Designing a nanobody against a fungal SGNH esterase domain

The target is an SGNH hydrolase-type esterase domain-containing protein from the leotiomyceta fungi, and the sequence here may be just one domain of it.

Target sequence: MVFGDSYSTTGSWFPGDKSSTRNPIGNPSMPGQTTSGGLNWVGQVTSQLNNSLVLTYDFAVTGATTDKELVDTYASDCFDDQVDTFHSNLASKPSYAPWTPKNTLAAVWIGINDVGENFWDRRPAPIDTILDRYFELLQILYDDGVRKFVLLTIPPFDRAPVMIGQSQIDLKQLRSDIDTYNSDIAQRLTAFKNANRGVTAQVFDTAPYFEVAMNNPKAYGAPDATCVNSDGVSCLWHDNYHPGLAIHKLVALGFVDALTGSFF

The binder is a 120-residue nanobody that starts as: EVQLAESGGGLVEPGGSLRLSCAASGRIFFFSDIGWGRQAPGKQRELVATIDFRGITNYVDSVKGRFTISRDNAKNTVYLQMNSLKPEDTAVYYCNAKPTSPYDPLKESWGQGTQVTVSS

Predicted starting complex, target first:
Amino acid sequence: MVFGDSYSTTGSWFPGDKSSTRNPIGNPSMPGQTTSGGLNWVGQVTSQLNNSLVLTYDFAVTGATTDKELVDTYASDCFDDQVDTFHSNLASKPSYAPWTPKNTLAAVWIGINDVGENFWDRRPAPIDTILDRYFELLQILYDDGVRKFVLLTIPPFDRAPVMIGQSQIDLKQLRSDIDTYNSDIAQRLTAFKNANRGVTAQVFDTAPYFEVAMNNPKAYGAPDATCVNSDGVSCLWHDNYHPGLAIHKLVALGFVDALTGSFF
Amino acid sequence: EVQLAESGGGLVEPGGSLRLSCAASGRIFFFSDIGWGRQAPGKQRELVATIDFRGITNYVDSVKGRFTISRDNAKNTVYLQMNSLKPEDTAVYYCNAKPTSPYDPLKESWGQGTQVTVSS
């Protein structure tokens, strides 16, 4: 199961076709509707890097924050709505998705827009309030029977092309907010594991996989670290905010490696 | 709230100058191509200058060398400096924001307009 935003979406619509051997993401047809210019890290993990059949329910929605009432957005569904869709439809382990605590992983990559929307509006992000809600939502997943979690960190999107022309003071503040968010997630996950029996959970740090490409873009087929190309391959960035295929592949490889022996 | 707020229009003599301002709210400023269009009475609105997030500019030929578009990212503001104004520049000038991401539900938007009149 995947929860998150534009960095993780495959354009899946829950009422549509369910995840199957014919299409492991259910709908739309692979690679899905992604922001990468092709197959994103979810599609890579599901269909390219899998050692066995992996069925993926991807609830991620472009522009999602943790909760629209806390950080407003244009997104139709935020992380709270995605968890509600899981709770209302999959918690019962229906015949089309007879998941178990042992065979199911919840991957959560949310917070880019929580930090980003506040940055664009020149106001501090209410990080404690956001993360209180984030972990309330994880508690709902645990109470529904989910036992395996991976929490992906906010990537260094302060280095995205859209950040060209921001002052060094503003970029420093953005970097500080990213680091605070990621540090607080790690601390709260420790408390969550201590409070909830049978949890297998970890933080997956996304930063090295962005940084290895951005620090050496020519090794990944890009002329520099900030160019944009809609083809998803000629630059590291598909558009001024969303990584292309090279970064998504690196994240996917790192994700599978981090979970080798625990889930994969 | 999605709003484009124009200012700086007025009456000016031929050969004079005006500076138009467009303030954009929130993410629209960074995730759109910002520009200026103009509409003379009885004519279709036409885009005359644009600027992207990198500061790359484009102009129609009729204003090249006379108009300069610029941006101030700290103020979320785009400017149109109009020099050597001619009577044919008389129009209502509209700020334009065209979202650059296909993933954003924002639509192309226009401000309320500011009148520029060039006459003796």

The target's site includes helical residues Glu117, Trp120, Asp121, Pro161 and Val162, along with loop residues such as Thr62, Tyr74, Ile164, Gln166, Thr226 and Asp239 to His242. The nanobody meets it mainly through its three binding loops, CDR1, CDR2 and CDR3. Numbering runs sequentially along each chain, without an antibody scheme.

All structures and binding outcomes here are computed, not measured. Each round makes replacements in the binder and compares the variant with the current lead, the best design so far.

1. Is the combination of p.Phe30Val, p.Arg54His, p.Thr100Glu and p.Pro105Leu predicted to favour binding? Result: no, it is strongly unfavourable. In the starting design, Phe30 of CDR1 rests against target Trp120 and Gln166, while Arg54 of CDR2 lies on target Ile164 and hydrogen-bonds to the Thr226 backbone. In CDR3, Thr100 grazes target Asn240 and Pro105 meets Tyr74. The variant cannot be placed reliably, so its contacts are unknown. Shorter side chains at 30 and 54 may fall short of their partners, but no single replacement can be blamed.

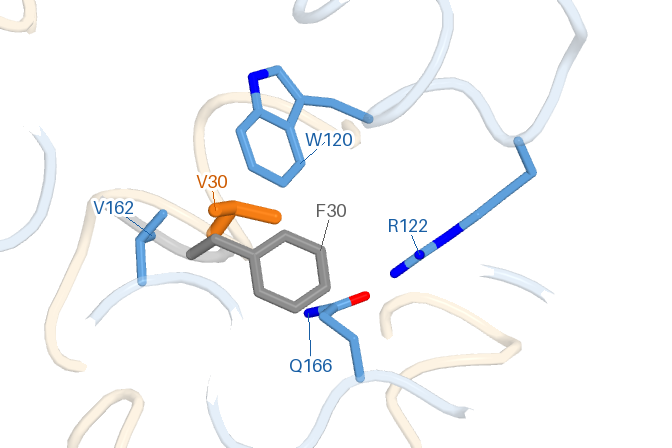
The p.Phe30Val replacement near target Trp120, Arg122, Val162 and Gln166, with the old side chain gray, the new one orange and target residues blue. Only one of the repeated predictions is pictured each time, with dashes for its possible hydrogen bonds; the description keeps to bonds found in a majority of the models.

2. Is the p.Phe30Lys variant a weaker or stronger predicted partner? Result: weaker, it appears. The binder adopts a different pose, in which Lys30 forms salt bridges with target Glu117 and Asp121 but also approaches the positive Arg123. Those bridges apparently do not make up for losing a ring against target Trp120. The starting design remains the current lead.

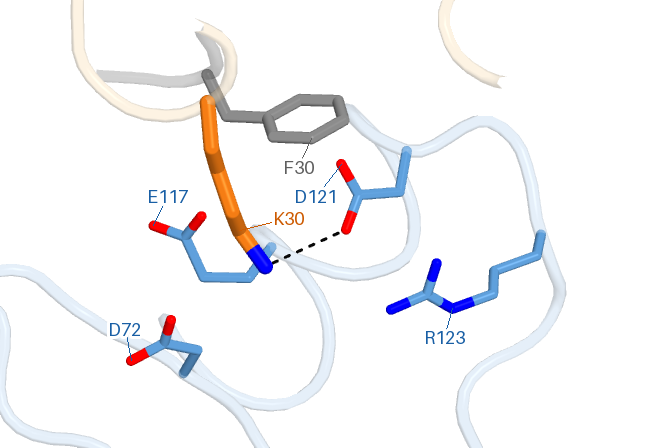
The p.Phe30Lys replacement near target Asp72, Glu117, Asp121 and Arg123, with the old binder laid onto the new pose.

3. Does the variant with p.Phe30Trp and p.Phe53Leu bind more tightly than the current lead in the model? Result: no, about as tightly. Trp30 keeps target Trp120 and Gln166 and also covers Gly165. In CDR2, Phe53 touches target Pro161, Val162 and Asn240, whereas the smaller Leu53 retains only Val162. Framework Asn73 also loses its backbone hydrogen bond to target Arg122. Gains and losses may cancel, and the pair is not kept.

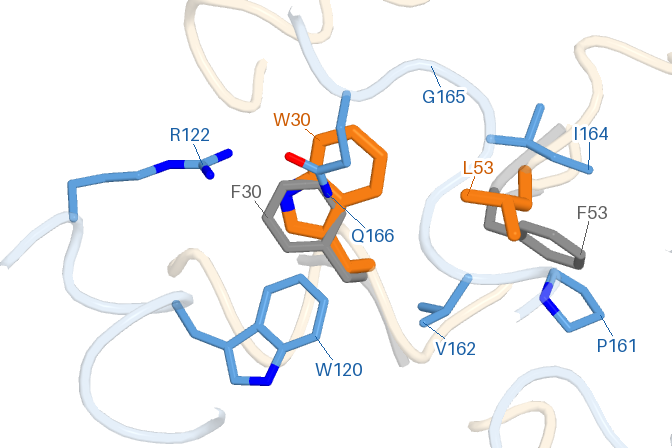
The p.Phe30Trp and p.Phe53Leu replacements near target Trp120, Pro161, Val162, Gly165 and Gln166.

4. Are p.Ser101Gly and p.Tyr103Phe together expected to hurt or help binding? Result: they hurt. Serine or glycine, CDR3 position 101 only brushes target Asp239. The larger change is at 103, where tyrosine hydrogen-bonds to the target's Thr34 backbone and His238, and lies against Thr35 and His238. Phenylalanine, lacking the hydroxyl, meets target Tyr74 instead. The lost bonds are a plausible cause, though glycine may also loosen the loop.

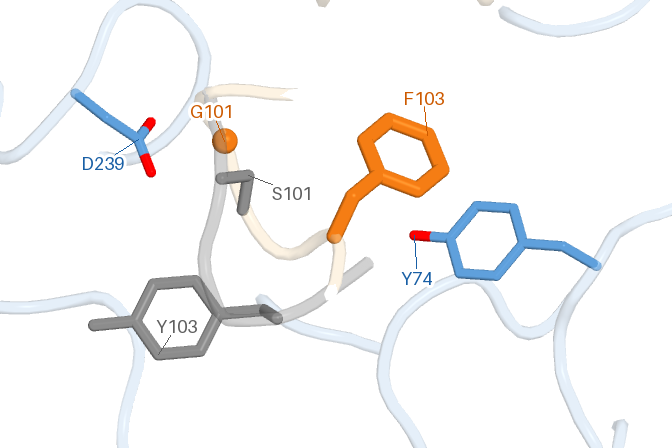
The p.Tyr103Phe and p.Ser101Gly replacements near target Tyr74 and Asp239, with the old binder laid onto the new pose.

5. Can the p.Gly26Tyr variant out-bind the current lead in the prediction? Result: no, it falls short. Gly26 of CDR1 hardly reaches target Trp120 and Asp121, while tyrosine presses against both and hydrogen-bonds to Glu117. Binder Thr100 and Ser101 gain contacts too, although Arg54 loses its bond to the target's Thr226 backbone. The contacts do not clearly explain the decline.

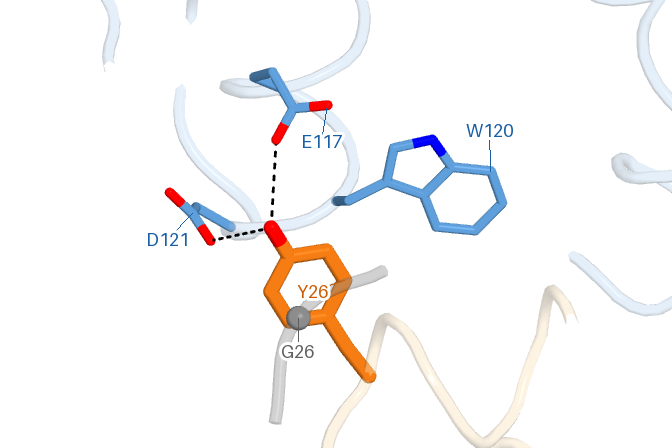
The p.Gly26Tyr replacement near target Glu117, Trp120 and Asp121.

6. Do p.Phe53Leu, p.Ser101Phe, p.Pro102Leu and p.Pro105Gly make a favourable change to modelled binding? Result: yes, favourable. Where Ser101 skims target Asp239, Phe101 nestles against Val162, Asp239, Asn240 and Tyr241. Leu53 again keeps only target Val162, Leu102 grazes Tyr74 where proline has no steady contact, and Gly105 gives up Tyr74. The pose shifts: binder Arg27 leaves target Tyr74 but adds a salt bridge to Asp121 and a bond to the Glu117 backbone, and Thr100 bonds to target Asn240. Binder Asn73 and Tyr103 each lose a hydrogen bond. A ring filling underused space at 101 is an attractive explanation, but it is not tested alone. All four replacements enter the current lead.

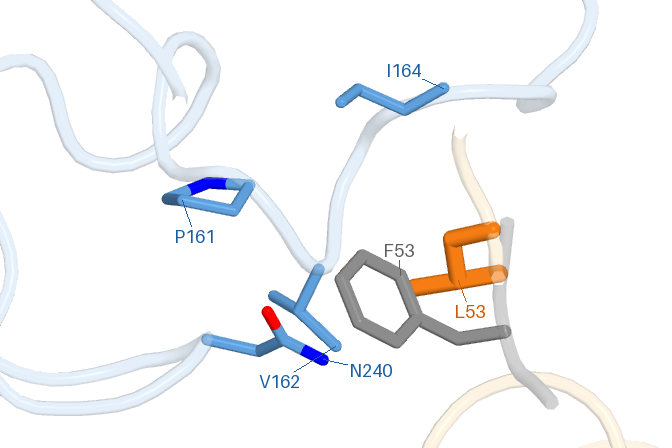
The p.Phe53Leu replacement near target Pro161, Val162, Ile164 and Asn240.

7. Is the variant with p.Arg27Ser, p.Phe31Met, p.Arg54Tyr and p.Leu102Arg a weaker or stronger predicted partner? Result: much weaker, with no dependable pose. In the current lead, Arg27 pairs with the target's acidic Glu117 and Asp121, and Arg54 with Asp224. Phe31 sits against target Trp120, Val162 and Tyr241, while Leu102 contributes little contact. Removing both arginines and a well-seated ring probably strips away too much at once.

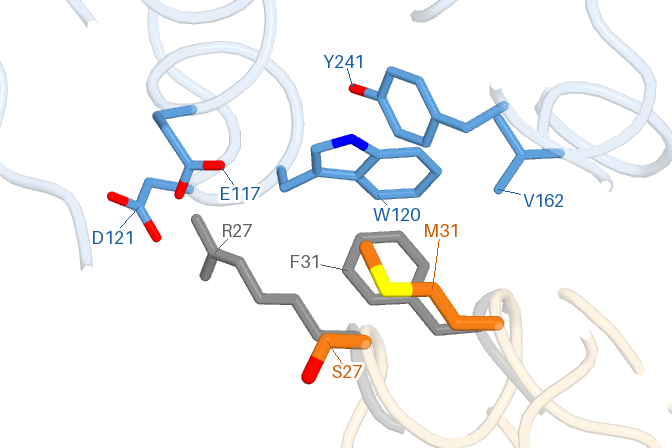
The p.Arg27Ser and p.Phe31Met replacements, laid onto the earlier pose near target Glu117, Trp120, Asp121, Val162 and Tyr241.

8. Does the variant with p.Leu53Ser, p.Arg54Phe, p.Phe101Leu and p.Asp104Glu bind more tightly in the model? Result: no, far less tightly. No convincing complex emerges. Serine lacks the greasy bulk that Leu53 offers target Val162, and phenylalanine cannot replace Arg54's salt bridge to target Asp224. Leucine removes the broad ring at 101, and glutamate lengthens the acid beside target Tyr74. Any of these could contribute.

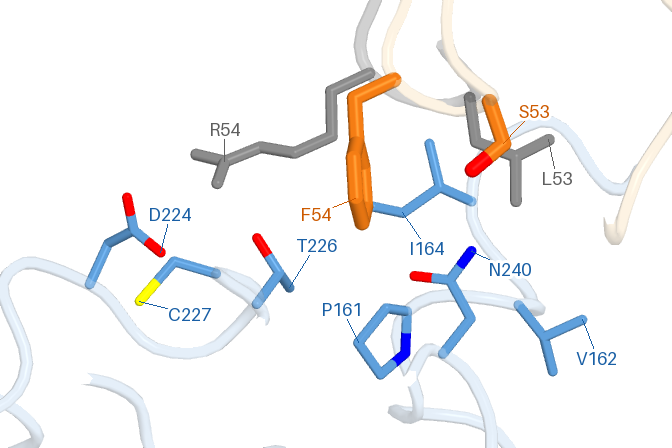
The p.Arg54Phe and p.Leu53Ser replacements, laid onto the earlier pose near target Val162, Ile164, Asp224, Thr226 and Asn240.

9. Is p.Asp104Pro expected to hurt or help binding? Result: it helps. Asp104 in CDR3 touches only target Tyr74, whereas proline fits against Thr62, Gly63, Tyr74 and Ala75. Binder Leu53 gains target Ile164, and Tyr103 leaves Tyr74. This patch seems to suit a compact, uncharged ring, and proline may also steady the loop. The improvement belongs to this one replacement, which joins the current lead.

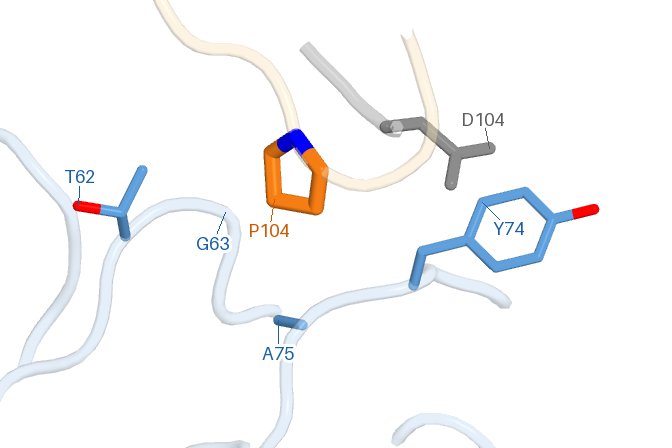
The p.Asp104Pro replacement near target Thr62, Gly63, Tyr74 and Ala75.

10. Can the variant with p.Phe30Trp and p.Leu102Phe out-bind the current lead in the prediction? Result: yes, it can. As in round 3, the larger Trp30 ring adds target Gly165 to Trp120 and Gln166. Phe102 settles on target Thr62, where leucine only skims Thr62 and His242. Binder Phe101 loses target Val162. Fuller packing probably helps, though the credit cannot be divided between the two replacements. Both are carried forward.

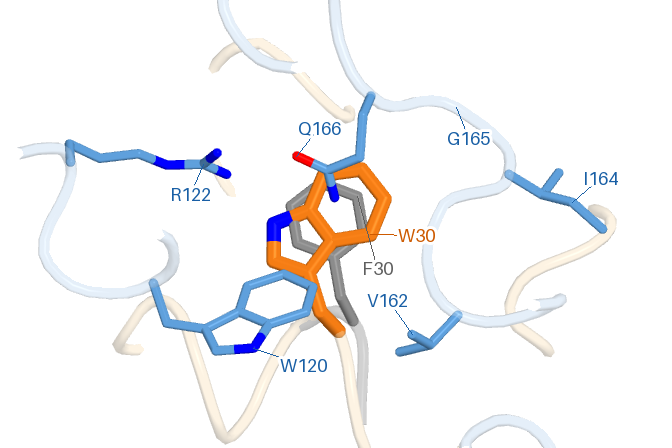
The p.Phe30Trp replacement near target Trp120, Gly165 and Gln166.

11. Are p.Leu53Glu, p.Phe101Tyr, p.Phe102Arg and p.Tyr103Ser predicted to be favourable together? Result: no, strongly unfavourable. The pose moves, and three of these positions lose steady contact. Glu53 leaves the target's nonpolar Val162, Tyr101 leaves the Asp239 to His242 stretch, and Ser103 lacks the bond that Tyr103 makes to target Glu117 in the current lead. Arg102 trades target Thr62 for Asn240. Binder Arg27 also loses target Trp120, Asp121 and the Glu117 backbone, and a few new CDR1 contacts do not compensate. These more polar side chains seem poorly suited as a set.

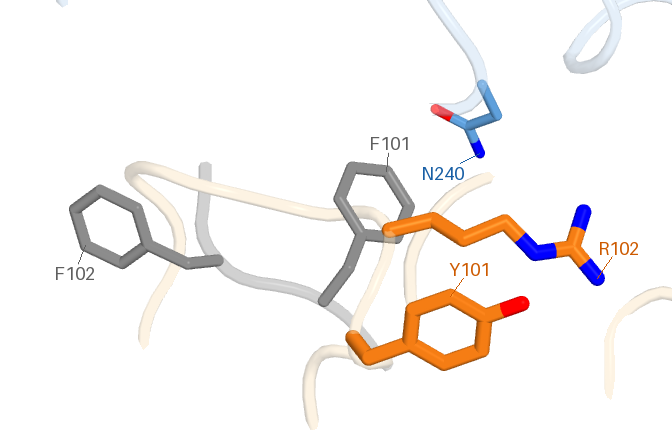
The p.Phe101Tyr and p.Phe102Arg replacements near target Asn240, with the old binder laid onto the new pose.

12. Is the variant with p.Arg27His, p.Phe31Leu, p.Phe102Leu and p.Tyr103Phe a weaker or stronger predicted partner? Result: much weaker, and its position on the target is uncertain. Histidine, shorter and mostly neutral, is a poor substitute for Arg27 at target Glu117 and Asp121. Phe103 lacks the hydroxyl that bonds to target Glu117, and the leucines remove rings from the target's Trp120 and Thr62 patches. Since Leu102 serves in earlier leads, suspicion falls more on the other three.

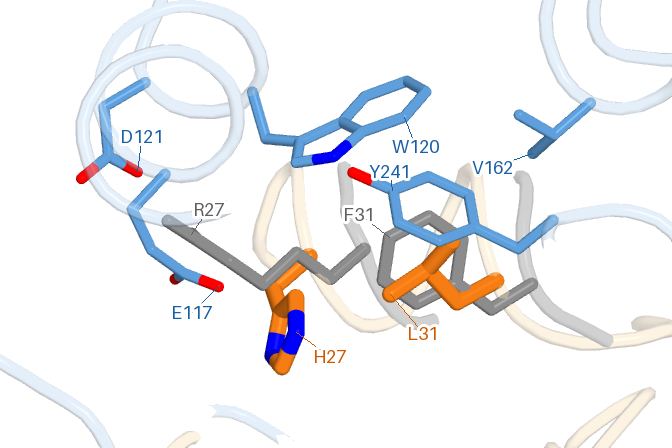
The p.Arg27His and p.Phe31Leu replacements near target Glu117, Trp120, Asp121, Val162 and Tyr241.

13. Does the p.Phe102Met variant bind more tightly in the model? Result: no, about as tightly. Methionine only grazes target Thr62 and His242, while binder Leu53 picks up target Pro161. The ring's closer fit on Thr62 therefore seems dispensable. The current lead keeps Phe102.

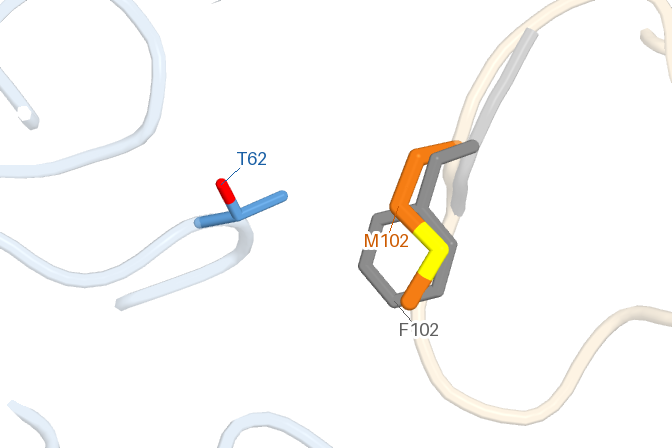
The p.Phe102Met replacement near target Thr62.

14. Are p.Arg54Lys and p.Pro104Arg together expected to hurt or help binding? Result: they hurt. Lys54 keeps target Ile164 and engages Thr226 more fully, but lacks the bond that Arg54 makes to target Asn240 in the current lead. Arg104 retains only Tyr74 of proline's target patch. Binder Thr100 and Tyr103 gain some packing, evidently too little. Losing proline's fit is a likely cause given round 9, but lysine may share the blame.

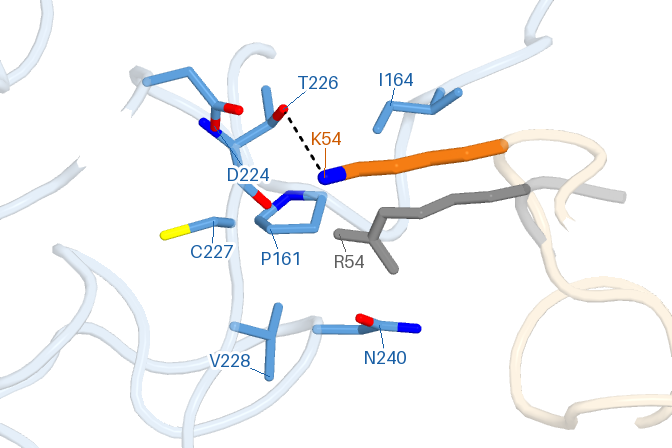
The p.Arg54Lys replacement near target Ile164, Asp224, Thr226 and Asn240.

The best design overall comes from round 10, with a confidently modelled interface and far better predicted binding than the start. It carries p.Phe30Trp, p.Phe53Leu, p.Ser101Phe, p.Pro102Phe, p.Asp104Pro and p.Pro105Gly.

Final sequence: EVQLAESGGGLVEPGGSLRLSCAASGRIFWFSDIGWGRQAPGKQRELVATIDLRGITNYVDSVKGRFTISRDNAKNTVYLQMNSLKPEDTAVYYCNAKPTFFYPGLKESWGQGTQVTVSS

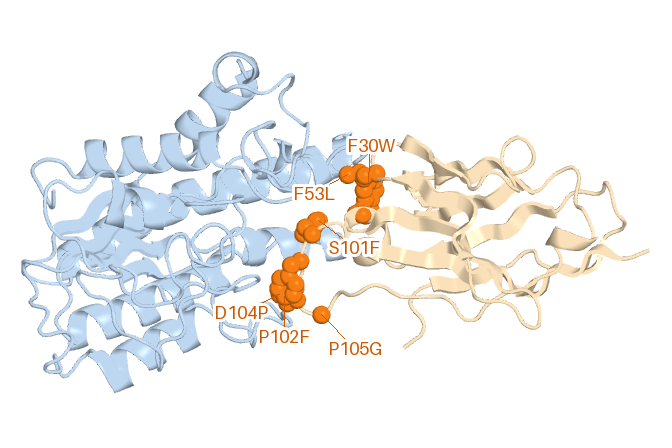
The final complex, with the target pale blue, the binder pale orange and side chains that differ from the start as orange spheres.

For this target, the predictions favour a binder with aromatic rings at 30 and 31 around target Trp120, and Arg27 facing the acidic Glu117 and Asp121. In CDR2 they favour a hydrophobic residue at 53 against target Val162, and Arg54 reaching Thr226 and Asn240. In CDR3 they favour Thr100 bonding to target Asn240, Phe101 along Asp239 to His242, Tyr103 with its hydroxyl towards Glu117, and Pro104 on the patch around Tyr74. Position 102 accepts phenylalanine or methionine.

Support is most direct for Pro104 and for avoiding lysine at 30 and tyrosine at 26, as these are tested singly. Grouped replacements also caution against removing the arginines, shrinking the rings at 31 and 101, or putting polar side chains at 53. Extra contacts alone, even salt bridges, do not guarantee better predicted binding.